# A nanobody against the cupin protein WbuC, edit by edit

Our target was WbuC, a cupin fold metalloprotein from Sphingomonadaceae, or possibly one domain of it. The site had two parts: a helix, with a loop leading into it, and a valine-rich strand.

Here is the target: MEAIDRTFLETLGRQAAASPRRRQHFNLHTSYADPCQRLVNYLWHDSYIRPHRHSADPKPETLIALQGQMGCIDFDGNGNVVSVVRFGAGSDCAAIIVEPGEWHTVVALTEAAALLEVKAGPFDPSAAKEPALWAAEEGSDAANVYLARLQALFG

And here is the starting nanobody: EVQLAESGGGLVEPGGSLRLSCAASGRTSGIIYIGWGRQAPGKQRELVATILRGGRTVYVDSVKGRFTISRDNAKNTVYLQMNSLKPEDTAVYYCNAESIINSRASYESWGQGTQVTVSS

Numbering runs sequentially along each chain and follows no antibody scheme. Every structure here was modelled, and every outcome is a prediction from a computed score, not a measurement.

Let's walk around the starting interface. On the target helix, R149 took hydrogen bonds from binder T50 and N96 and lay against binder Y33 and L47. Binder framework residues V60, D61 and S62 met target D141, while R104 in CDR3 made a backbone hydrogen bond with V84 of the target strand. A script chose the edits, always applying them to the best binder so far, which we'll call the template.

## Trial 1: R104L, A105V, S106Y

We begin in CDR3, where R104 held its backbone bond to target V84, A105 brushed target V81 and V82, and S106 grazed V81 and L153. Predicted binding was weaker, so the template stayed. No reliable pose emerged, though larger side chains at 105 and 106 may have crowded the strand.

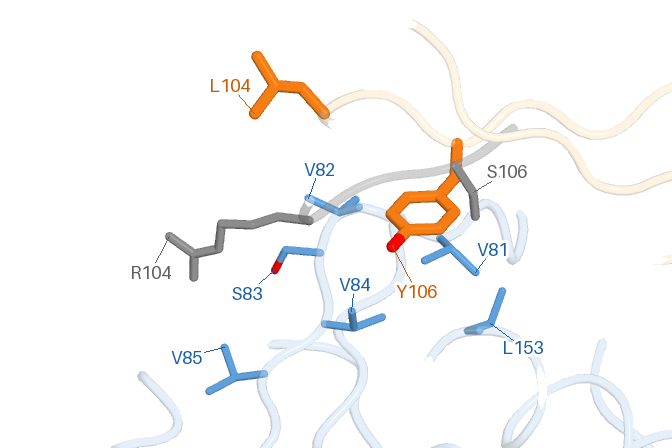
S106Y and R104L near target V81 to V85 and L153, with old side chains gray, new ones orange and target residues blue. Here and below, any dashes link polar atoms that lie close in one sampled model; the discussion ignores those that don't recur across predictions.

## Trial 2: T50S, L52D, A105D

In CDR2, T50 hydrogen-bonded to target R149 and L52 just reached target A148 and A152; in CDR3, A105 skimmed the strand. This variant was far inferior by the score and was dropped. It could not be placed with confidence. Plausibly, the two aspartates were costly beside nonpolar residues, which cannot replace the water around a charge.

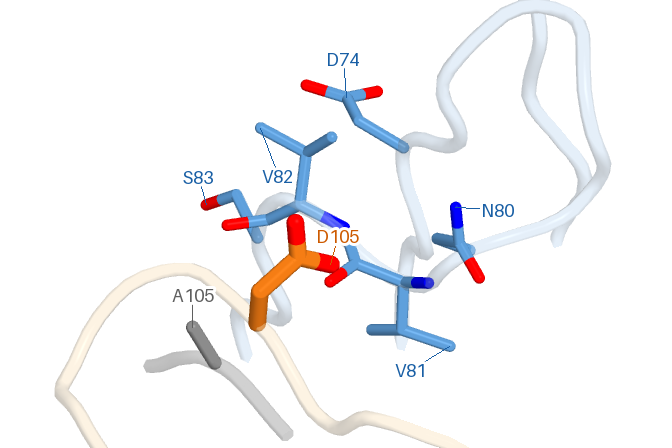
A105D, laid onto the template's pose, with target D74 and N80 to S83.

## Trial 3: Y33F, E108L

Both old residues met target R149: Y33 in CDR1 rested against it, and E108 in CDR3 touched it lightly. Predicted binding was much stronger, and this became the template.

F33 kept the R149 contact, and L108 grazed target N80 and R149. Binder I32 lost its packing with target L153, but A105 settled against target V82, and S106 gained a backbone bond with target V81. Closer pairing of CDR3 with the strand probably helped, though we can't credit either edit alone.

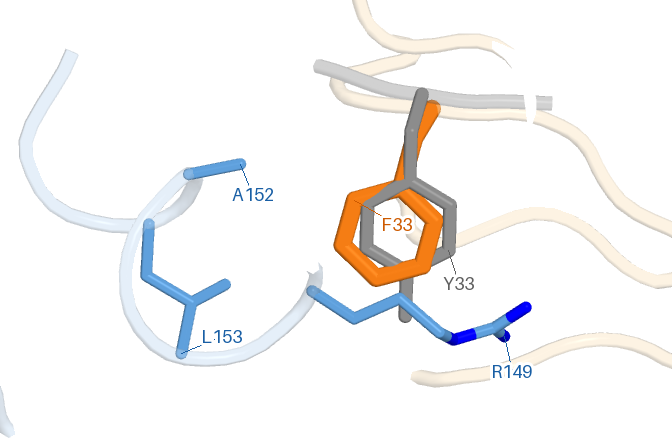
Y33F with target R149, A152 and L153.

## Trial 4: V58R, S103G, Y107D

V58 in CDR2 sat against target V145 and A148, while S103 and Y107 in CDR3 brushed target V84 and N80, respectively. The edits were predicted to destabilize the complex greatly, and none was kept. There was no dependable pose to inspect, but a long, charged arginine may have been a poor match for that small nonpolar patch.

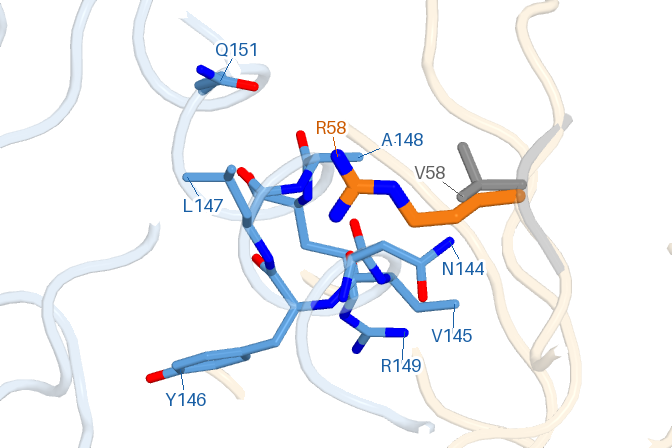
V58R, overlaid on the template's pose, with target N144 to R149 and Q151.

## Trial 5: I32V, L52V, R104H

I32 in CDR1 leaned on target A152, L52 skimmed A148 and A152, and R104 lay against target S83 while bonding to V84. The result was a much poorer predicted binder, so the template stood. Its pose was uncertain; shortening both helix-facing side chains might have left a gap.

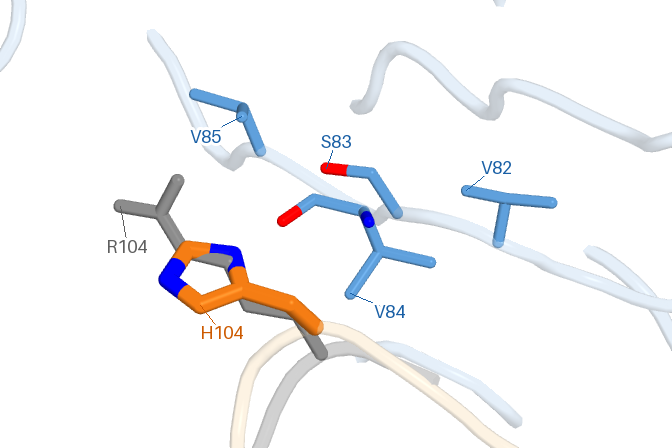
R104H with target V82 to V85.

## Trial 6: T28I, L52F

T28 in CDR1 had no lasting target contact, and L52 had only its light touch on the helix. These edits were expected to enhance affinity, and both entered the template.

F52 now packed against target A148, R149 and A152. Binder Y107 also settled onto target N80, while Y59 lost a backbone hydrogen bond to target N144. Alanines leave room on a helix for a broad ring, so F52 is the likelier contributor, especially as I28 made no steady contact. Still, the two were never separated.

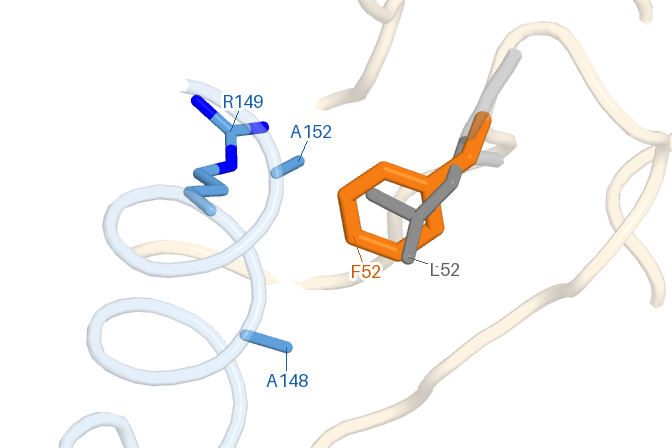
L52F with target A148, R149 and A152.

## Trial 7: G54N, I100A, Y107R

Of these three, only Y107 had a steady partner, target N80; G54 in CDR2 and I100 in CDR3 had none. The variant was superior by the score and became the template. Yet R107 merely grazed N80, and N54 and A100 found no regular partner. The contacts don't explain this gain.

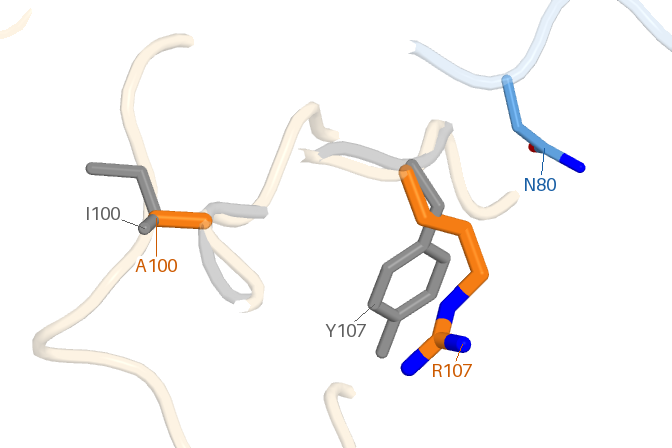
Y107R and I100A with target N80.

## Trial 8: G35Q, S106Q, R107Q

G35 in CDR1 lay just within reach of target R149, S106 bonded to the backbone of target V81, and R107 brushed N80. Predicted binding was far weaker, and the edits were discarded. No trustworthy pose resulted. Perhaps glutamine needed more room than position 35 or 106 offered.

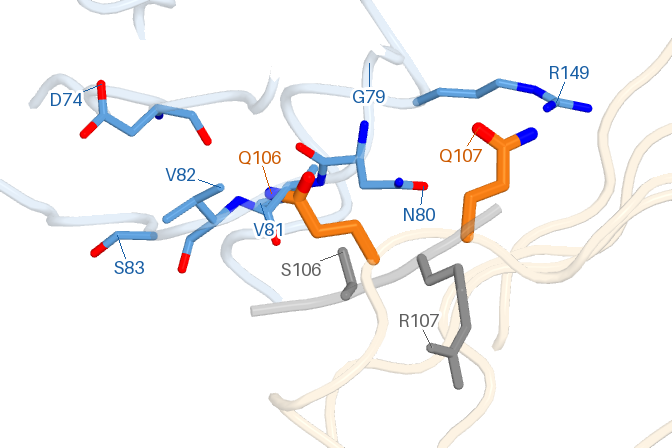
S106Q and R107Q, laid onto the template's pose, with target residues including G79 to S83 and R149.

## Trial 9: F33E, N96D, R104L

F33 rested on target R149, N96 in CDR3 hydrogen-bonded to it, and R104 paired with target V84. The edits were expected to reduce affinity sharply, leaving the template in place. The pose was unresolved. Acids can form salt bridges with arginine, but here any such benefit may have been outweighed by losing the ring and burying charge.

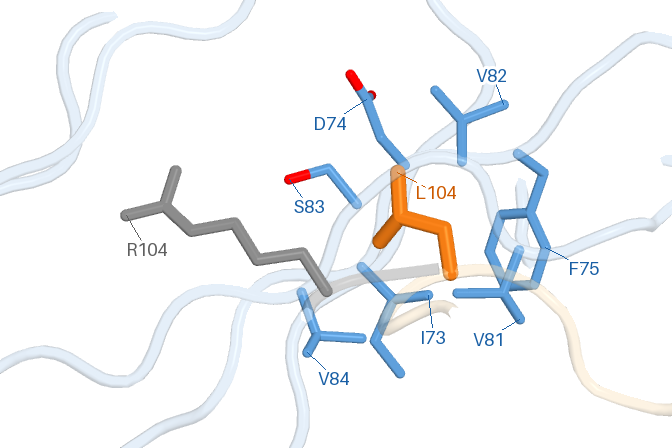
R104L, overlaid on the template's pose, with target I73 to F75 and V81 to V84.

## Trial 10: F33I, S103G, R107Y

Again F33 started against target R149, with S103 and R107 lightly touching the strand. This was a poorer predicted binder and was not kept.

I33 contacted target R149 and A152, while binder I32 lost its packing on A152. Y107 lay against target N80, and L108 gained a backbone hydrogen bond to it. Notice that new contacts did not guarantee a gain. The missing aromatic ring, a more flexible loop or the reversal at 107 could each have cost something.

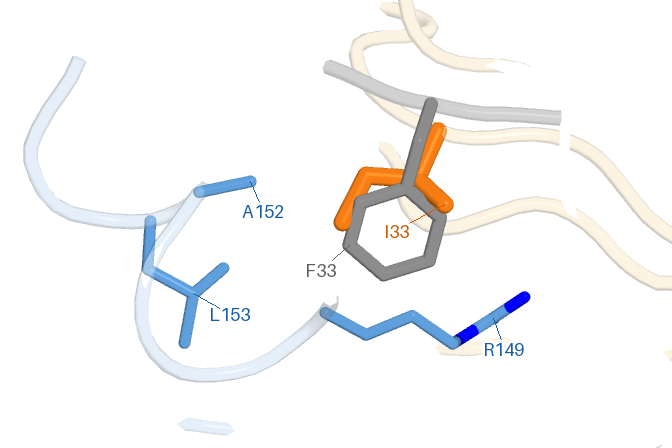
F33I with target R149, A152 and L153.

## Trial 11: R56M, R104I

R56 in CDR2 grazed target A148, and R104 made its backbone bond to V84. Predicted binding was essentially unchanged, so the template stayed. M56 had no steady contact, while I104 kept the bond and lay against target S83. That suggests the backbone mattered more than the arginine at 104, and warns us against blaming this position alone for earlier losses.

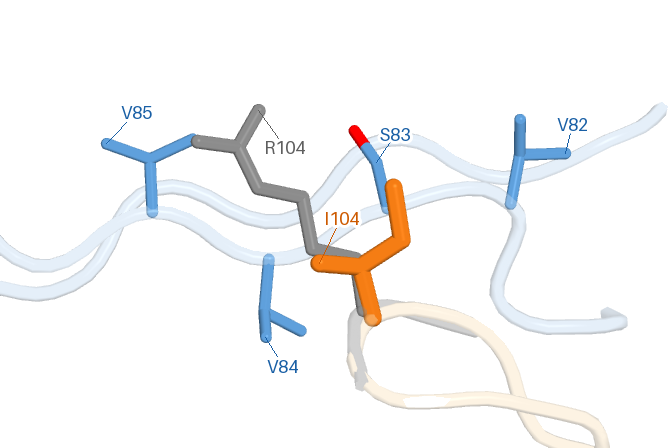
R104I with target V82 to V85.

## Trial 12: I32V, G35E, A105Y

I32 sat against target A152, G35 was close to R149, and A105 nestled against V82. By the score, the variant was far inferior, and it was set aside. With no convincing pose, we can only suspect that large side chains did not fit where glycine and alanine had been.

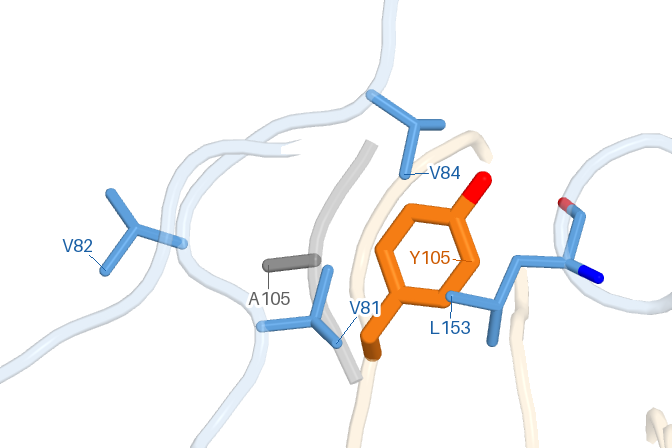
A105Y, laid onto the template's pose, with target V81, V82, V84 and L153.

## Trial 13: R56K, Y59R

These CDR2 residues sat at the rim, R56 brushing target A148 and Y59 brushing V145. Expected affinity was about the same, and the template was retained. K56 made no lasting contact, R59 skimmed target N144 and V145, and binder V60 lost its packing on V145. These two side chains apparently contributed little.

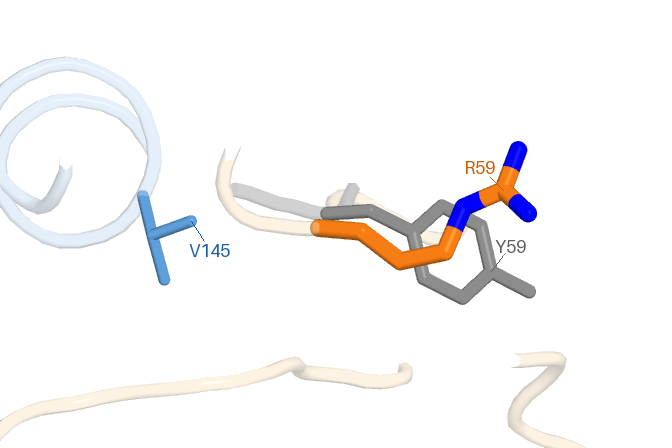
Y59R with target V145.

## Trial 14: R104K, S106I

R104 and S106 supplied the backbone bonds to target V84 and V81. The pair of edits was predicted to destabilize the complex severely and was rejected.

Both bonds disappeared. K104 only grazed target V82, and binder A105 lost its packing there, although I106 pressed against target V81 and L153. Accommodating isoleucine may have pulled CDR3 out of line with the strand, but lysine's part was not isolated.

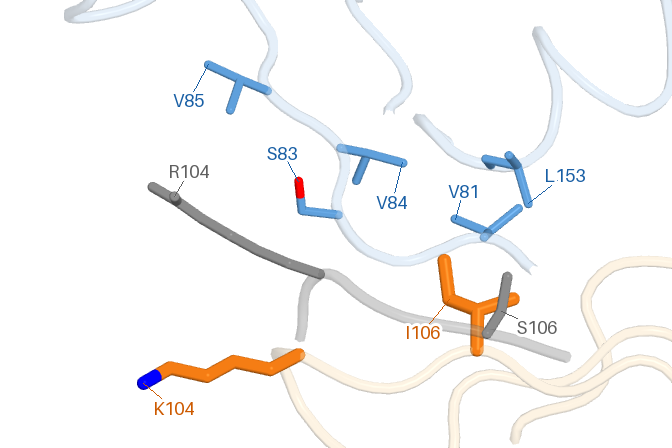
S106I and R104K with target V81, S83, V84, V85 and L153.

## Trial 15: V58P, S106M, R107T

V58 covered target V145 and A148, S106 paired with V81, and R107 lightly touched N80. Predicted binding was much weaker, and the template held.

P58 scarcely reached V145, and T107 had no steady partner. M106 packed against target V81, V84 and L153 but lacked the backbone bond. Binder I32 regained target L153, while A105 again came off V82. Extra nonpolar contact seemingly could not replace strand pairing, and proline may also have loosened the hold on the helix.

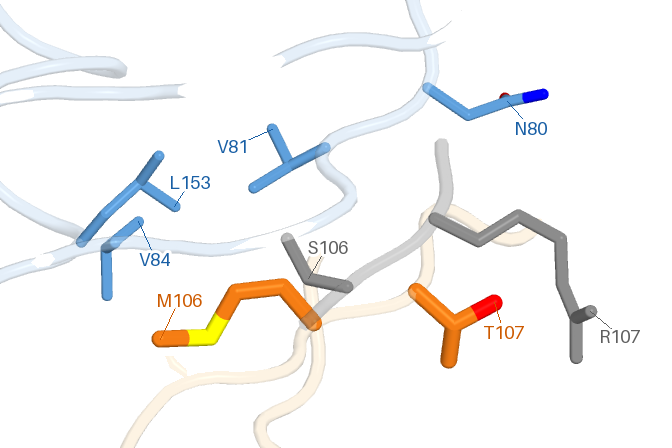
S106M and R107T with target N80, V81, V84 and L153.

## What this target wants from a binder

The best design came from trial 7 and carried T28I, Y33F, L52F, G54N, I100A, Y107R and E108L. It was a far better predicted binder than the start, with a confidently modelled interface.

Here is its sequence: EVQLAESGGGLVEPGGSLRLSCAASGRISGIIFIGWGRQAPGKQRELVATIFRNGRTVYVDSVKGRFTISRDNAKNTVYLQMNSLKPEDTAVYYCNAESAINSRASRLSWGQGTQVTVSS

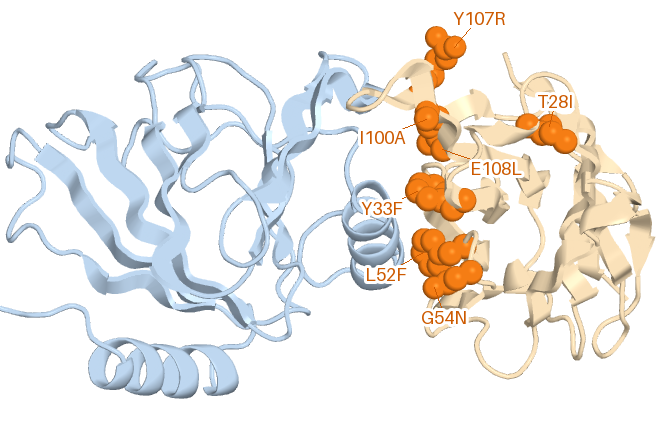
The final complex, with the target pale blue, the binder pale orange and side chains that differ from the start as orange spheres.

So what should you take away? On the helix, the predictions favor surrounding target R149 with nonpolar binder side chains, F33, L47 and F52, and neutral hydrogen-bonding partners, T50 and N96. They also favor keeping aliphatic I32 and V58 against the helix's small nonpolar residues. Binder L47, E98 at target L153, and V60 to S62 at target D141 were never edited, so their preferences remain open.

Along the strand, the predictions favor backbone pairing from binder positions 104 and 106 to target V84 and V81, with small side chains at 105 and 106. Positions 56 and 59 tolerated change, and 104 accepted isoleucine.

They disfavor larger residues at 35, 105 and 106, arginine or proline at 58, and acids at 33, 52 or 96. Each of those edits came with others, so treat these cautions as inferences. Above all, the predictions favor covering the helix while keeping CDR3 paired with the strand.